The target is a bacterial DUF2007 domain-containing protein.

Target sequence: MDEQPLEVIYQAQNSAEAEMLCGLLKSNGVKCVLLDRNASGMVAGFGPAIPVRLAVIPEDREKALEILKSFEYDAE

Starting nanobody, numbered sequentially: EVKLVESGGGLVQPGGSLRLSCAASGSIFPLKDMGWYRQTPGKQRDLVADIDRGGTAVYGDSVKGRFTISRDNTKNTVYLQMNSLKPEDTAVYYCYGLLNKYIMYWGQGTQVTVSS

Predicted complex (target, then binder):
């Protein structure tokens, strides 16, 4: 297995939530990557909070969603 | 193209130690995140340890306190010090790395066997 694209599984409301969930996933055996917008997302700060997407390898999708569900997070 | 090469696996008795290394080539910049997964036959791969470019590490709960991940950005190399090894740690250990936030690169794996 040489390379693999990541799959978005959850969109956090803000970076604090994203960091916490990413740490939770990692401690439970799932590598999570935060896909944040570049600096231009901060310029759009007059709108809703800038969401941060959580991405995992495809094989970890179901495990990641189960972990989030067990801590009462909606994966949608 | 990024290439990852693991080394340091082998056979060890329970309570023993091993040090894994994984060197990345094909990138002139340090990879973003690097780390280790492991896979036991018939099971999904599990994250063992992850370290970002700045040196912040996160561990899977089953290895926390026993394993230590570190990296050398000048060599684009990640290390896993495995202490107090248990039979449950027997697995193929795969190094991974992120060149950017969209693509995970994998090594070919190195066998670690913990057995009397």
């Amino acid at each position: 297995m040489d390379e693999q694209p990541l799959e978005v599984i959850y969109q956090a409301q803000n970076s604090a939530e994203a960091e916490m969930l990413c740490g939770l996933l990692k401690s439970n055996g799932v590598k999570c990557v935060l896909l944040d917008r570049n600096a231009s997302g901060m310029v759009a700060g007059f709108g809703p909070a800038i969401p941060v997407r959580l991405a995992v390898i495809p094989e970890d999708r179901e495990k990641a969603l189960e972990i989030l569900k067990s801590f009462e997070y909606d994966a949608e | 193209e990024v290439k990852l090469v693991e080394s340091g696996g082998g056979l060890v008795q329970p309570g023993g130690s091993l040090r894994l290394s994984c060197a990345a080539s094909g990138s002139i910049f340090p990879l973003k995140d690097m780390g280790w997964y492991r896979q036991t036959p018939g099971k999904q791969r599990d994250l063992v340890a992850d370290i970002d470019r700045g040196g912040t590490a996160v561990y899977g709960d089953s290895v926390k306190g026993r394993f230590t991940i570190s990296r050398d950005n000048t060599k684009n190399t990640v290390y896993l010090q495995m202490n107090s090894l248990k039979p449950e740690d027997t697995a193929v250990y795969y190094c991974y790395g992120l060149l950017n936030k969209y693509i995970m690169y994998w090594g070919q794996g190195t066998q670690v066997t913990v057995s009397s």

All structures and binding outcomes here are computed predictions, and none has been measured.

## Step 1

Binder Lys101, in CDR3, rests against target Leu35. What does K101R do?

Result: Predicted binding is essentially unchanged, so the parent sequence stays. Arginine only grazes Leu35 and its neighbors, suggesting that the larger cation finds no useful partner.

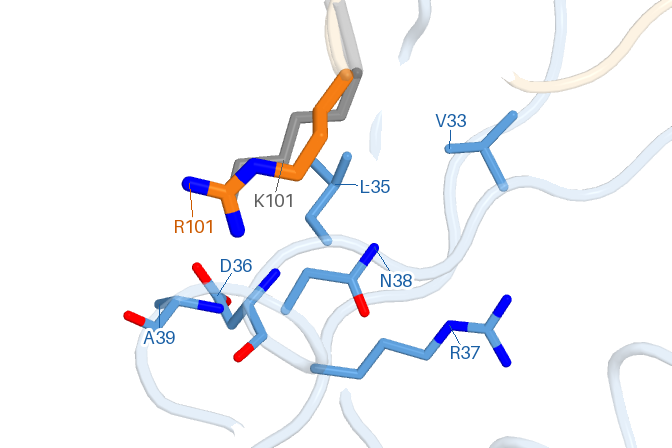
K101R near target Val33 and Leu35 to Ala39, with the old side chain gray, the new one orange and the target blue. Dashes in these pictures mark polar contacts in a single prediction; the discussion ignores those that don't recur across predictions.

## Step 2

How does K101P fare, replacing the same lysine beside target Leu35?

Result: It ranks higher and becomes the parent sequence. Proline keeps the Leu35 contact, and its ring may restrain CDR3 in a suitable shape.

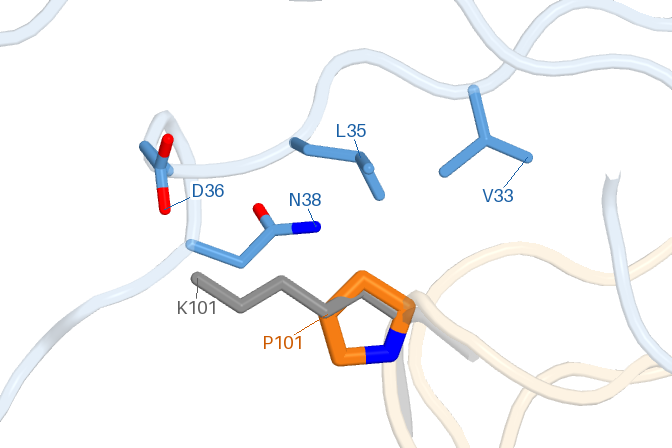
K101P near target Val33, Leu35, Asp36 and Asn38.

## Step 3

Binder Asp33 forms a salt bridge with target Lys31, Tyr59 brushes target Lys26 and Ser27, and Tyr102 meets target Leu35 while hydrogen-bonding to Leu6, backbone to backbone. What follows from D33E+Y59L+Y102F?

Result: Predicted binding is reduced, and the set is dropped. The salt bridge and backbone bond survive, but Glu33 and Phe102 lose their packing against Lys31 and Leu35, respectively. A looser fit may be responsible, though no substitution is isolated.

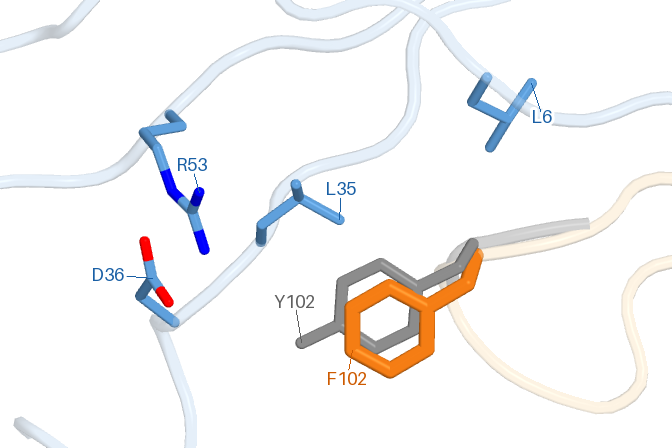
Y102F near target Leu6, Leu35, Asp36 and Arg53.

## Step 4

In CDR3, binder Leu98 lies against target Val33. Does L98I matter?

Result: The ranking holds about level, and leucine stays. Isoleucine lightly touches target Lys31 and Val33, its similar size and hydrophobicity probably making it an adequate replacement.

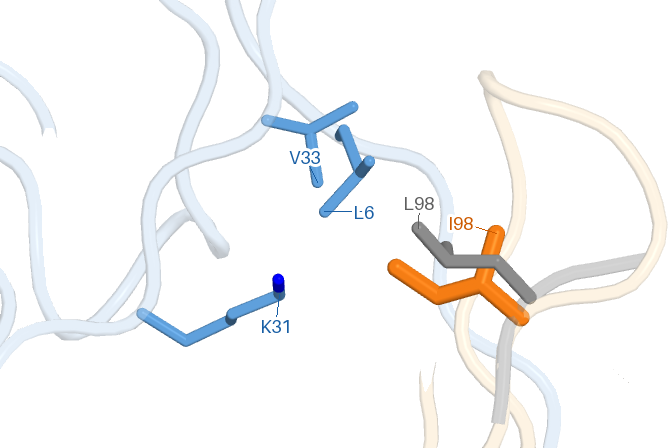
L98I near target Leu6, Lys31 and Val33.

## Step 5

Binder Asp50, in CDR2, pairs with the charges of target Lys26 and Lys31. Binder Tyr102 contacts target Leu6 and Leu35, and Tyr105 meets target Glu3. What happens with D50L+Y102L+Y105F?

Result: This is a far poorer predicted binder and is discarded. No reliable binding arrangement emerges. Removing the acid between the target lysines is a plausible cause, but the tyrosine substitutions may contribute.

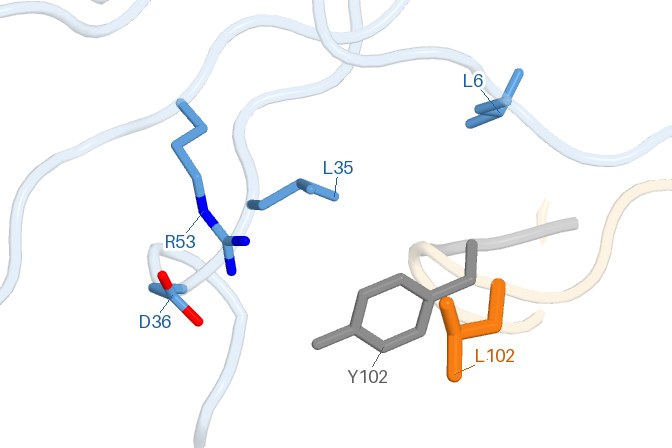
Y102L, laid onto the earlier design's pose, near target Leu6, Leu35, Asp36 and Arg53.

## Step 6

Binder Arg53, in CDR2, has no lasting target contact, while Tyr105, in CDR3, leans on target Glu3. Where does R53F+Y105L rank?

Result: It ranks higher, and both substitutions enter the parent sequence. Phe53 remains unengaged, and Leu105 skims target Asp2 and Glu3. Binder Leu99 gains packing with Glu3, while Pro101 loses its packing with target Leu35. CDR3 may settle differently, but neither substitution can be credited alone.

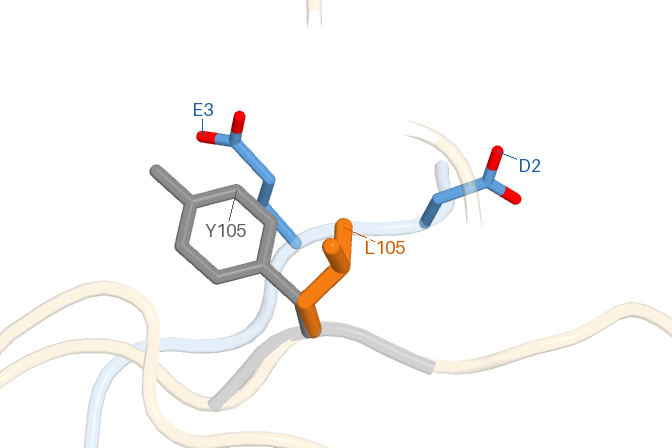
Y105L near target Asp2 and Glu3.

## Step 7

Binder Leu31, in CDR1, makes no consistent contact with the target. What is the effect of L31F?

Result: Predicted binding is about the same, and the substitution is not kept. Phenylalanine also lacks a partner, which probably explains the indifference.

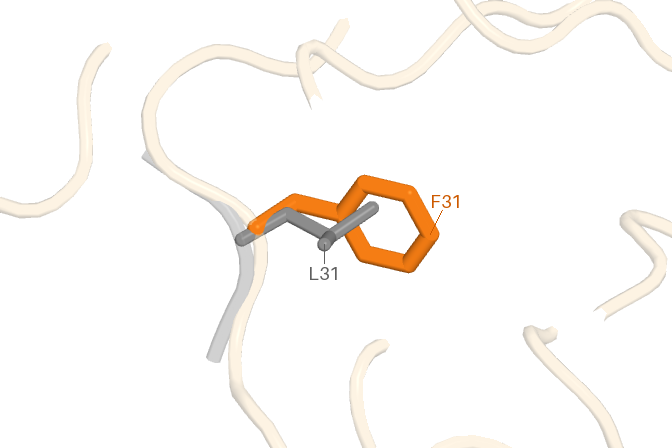
L31F, with no target residue close enough to draw.

## Step 8

Binder Leu31 and Lys32 lack steady partners, whereas Leu98 touches target Val33. How does L31F+K32L+L98I compare?

Result: It ranks alongside the parent sequence, which stays. Ile98 holds the Val33 contact, and the CDR1 pair remains unengaged. Binder Met104 trades target Leu6 for Lys31, and binder Leu105 replaces Leu99 against target Glu3. These exchanges may cancel out.

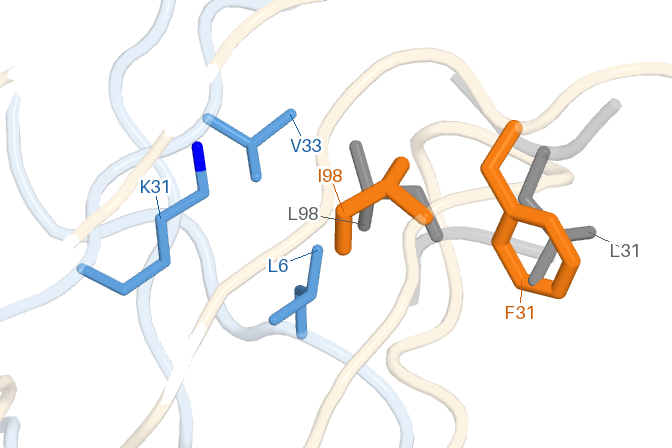
L98I and L31F, with target Leu6, Lys31 and Val33.

## Step 9

Binder Ile103, in CDR3, sits against target Glu3. What comes of I103V?

Result: Predicted binding hardly moves, and isoleucine remains. Valine still reaches Glu3, so the extra carbon appears dispensable.

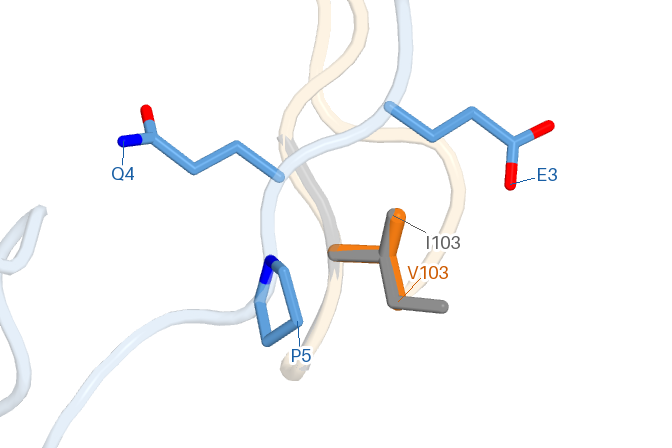
I103V near target Glu3, Gln4 and Pro5.

## Step 10

Binder Tyr96 presses against target Lys31, and Pro101 grazes target Leu6, Val33 and Leu35. What does Y96D+P101V do?

Result: It ranks far lower and is dropped. Val101 keeps the light contacts. Asp96 gains a salt bridge to Lys31, but binder Asp33 loses its own, and binder Tyr37 loses its packing with target Ile57. The new acid may compete for an already paired lysine, and removing proline may also loosen the loop.

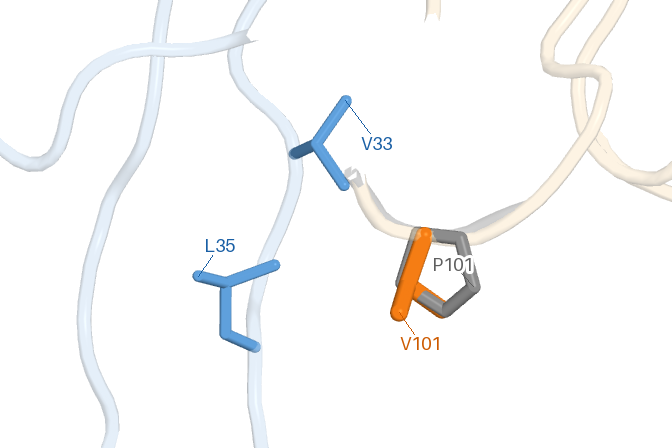
P101V near target Val33 and Leu35.

## Step 11

Binder Leu31 has no regular partner, and Val58, in CDR2, touches target Lys26. How does L31P+V58T fare?

Result: Predicted binding is effectively unchanged, and neither substitution is retained. Pro31 stays unengaged and Thr58 still meets Lys26, so the interface seems undisturbed.

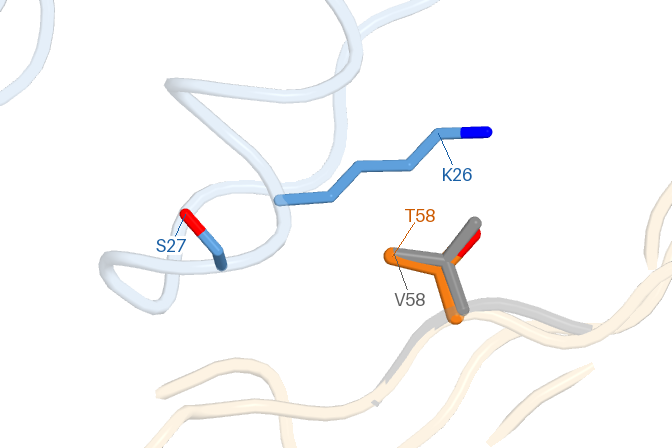
V58T near target Lys26 and Ser27.

## Step 12

What about V58T alone, at the same contact with target Lys26?

Result: The variant roughly ties with the parent sequence, which stands. Threonine preserves the contact, probably because it shares valine's shape, and its hydroxyl brings no evident benefit.

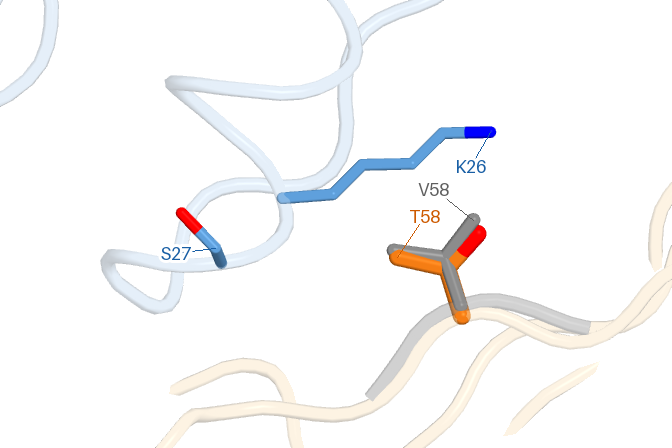
V58T beside target Lys26 and Ser27.

## Step 13

Binder Gly55 has no stable contact, Ile103 rests on target Glu3, and Leu105 brushes target Asp2 and Glu3. What follows from G55L+I103T+L105Y?

Result: Predicted binding is sharply reduced, and the set is rejected. The nanobody shifts, leaving Thr103 grazing target Val33 and both Leu55 and Tyr105 without steady partners. Binder Asp46 loses its salt bridge to target Lys63, and Leu47 its backbone bond to target Gly29. Binder Asp33 gains a bridge to target Lys26, but binder Lys32 nears the like charge of target Lys31. Lost glycine flexibility or a more polar CDR3 could underlie the shift.

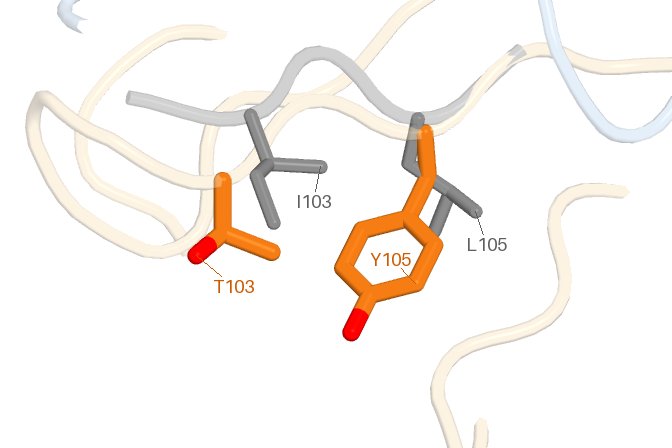
I103T and L105Y, with the old binder laid onto the new pose and no target residue close enough to draw.

## Step 14

Binder Asp33 and Tyr96 both lie against target Lys31, the aspartate forming a salt bridge. Where does D33S+Y96T rank?

Result: It ranks far lower, leaving the parent sequence in place. Ser33 offers Lys31 only a hydrogen bond, and Thr96 loses contact. The links to target Lys63 and Gly29 break again, although binder Arg45 pairs with target Glu59. Together, the small neutral side chains probably enclose Lys31 poorly.

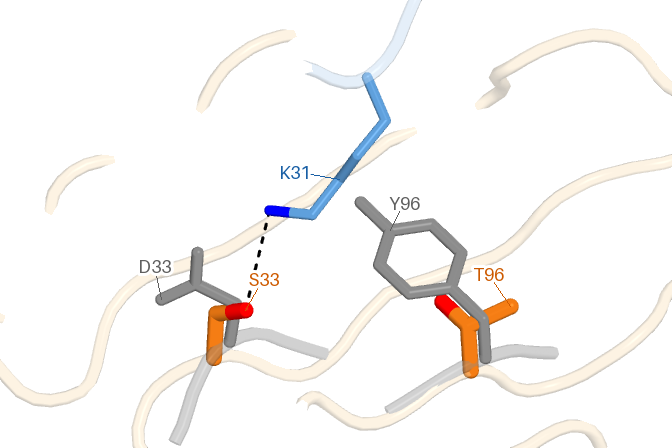
D33S and Y96T with target Lys31.

## Step 15

Binder Tyr96, Leu98 and Ile103 meet target Lys31, Val33 and Glu3, respectively. What happens with Y96W+L98W+I103V?

Result: The variant is a much poorer predicted binder and is set aside. It cannot be placed on the target with confidence. Since I103V alone is tolerated, crowding by one or both tryptophans is the likely cause.

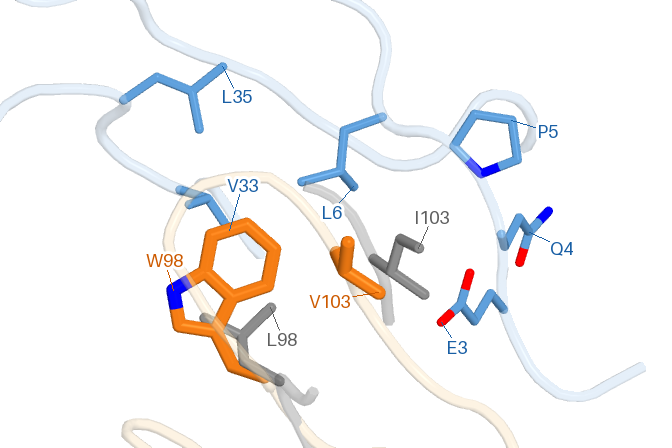
L98W and I103V, with target Glu3 to Leu6, Val33 and Leu35.

## Step 16

Binder Leu31 lacks a steady contact, Val58 touches target Lys26, and Leu98 touches target Val33. How does L31F+V58A+L98I compare?

Result: Predicted binding is improved, making this the parent sequence. Ala58 and Ile98 keep those contacts, while Phe31 gains none. Binder Met104 moves from target Leu6 to Lys31, and binder Leu99 leaves target Glu3. The other substitutions are neutral in earlier steps, which points to V58A, but it is never tested alone and the contacts do not explain the gain.

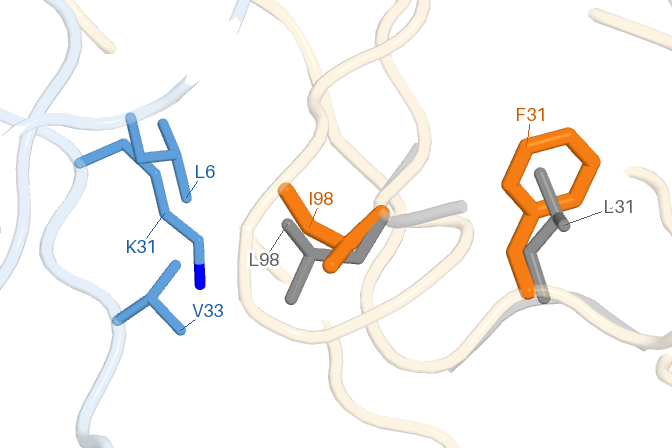
L98I and L31F, shown with target Leu6, Lys31 and Val33.

## Step 17

Binder Lys32 now skims target Leu34, while Gly54, in CDR2, has no persistent contact. What does K32L+G54D do?

Result: The ranking is much the same, and neither substitution is kept. Leu32 and Asp54 find no steady partners, so their altered charge probably matters little.

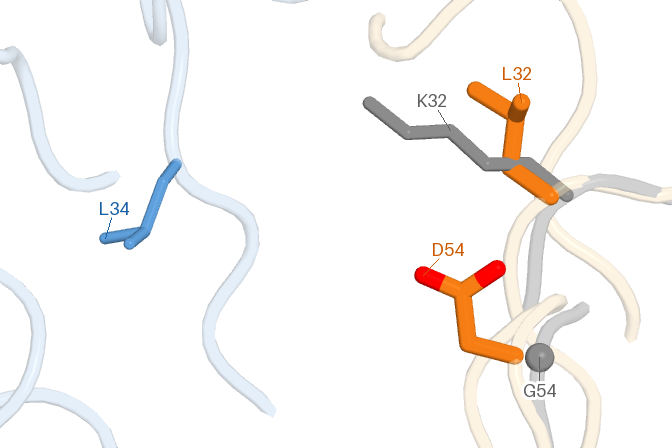
K32L and G54D, with target Leu34.

## What the predictions favor

The best design comes from step 16 and carries L31F+R53F+V58A+L98I+K101P+Y105L. It ranks far higher than the start, with moderate confidence in its predicted interface.

Final sequence: EVKLVESGGGLVQPGGSLRLSCAASGSIFPFKDMGWYRQTPGKQRDLVADIDFGGTAAYGDSVKGRFTISRDNTKNTVYLQMNSLKPEDTAVYYCYGILNPYIMLWGQGTQVTVSS

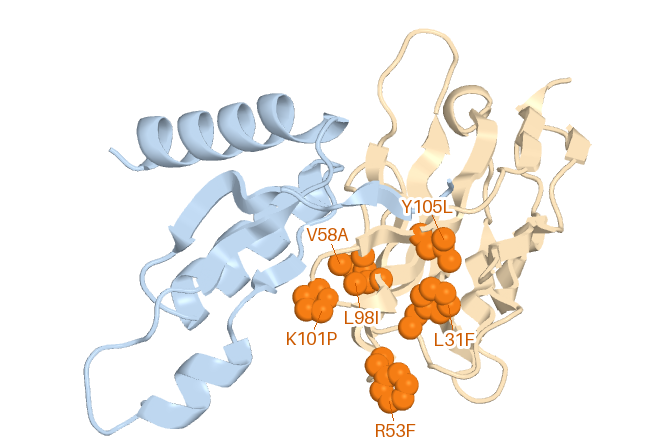
The final complex, with the target pale blue, the binder pale orange and side chains that differ from the start as orange spheres.

The predictions favor surrounding target Lys31 with short acids at binder positions 33 and 50 and tyrosines at 37 and 96. Asp50 also pairs with target Lys26. In the binder framework, Asp46 bridges to target Lys63, while Gln44, Leu47 and Asp61 hydrogen-bond to the target backbone.

In CDR3, Tyr102, Met104 and Trp106 form backbone bonds with target Leu6, Gln4 and Asp2. The favored loop has proline at 101 and medium-sized aliphatic residues at 98 and 103. Binder Leu105 is favored together with Phe53, and Ala58 together with Phe31 and Ile98.

The changes to avoid, all inferred from combined substitutions, are removing the acids at binder positions 33 and 50, shrinking or charging 96, putting tryptophans at 96 and 98, and pairing a polar 103 with added bulk at 55 and 105.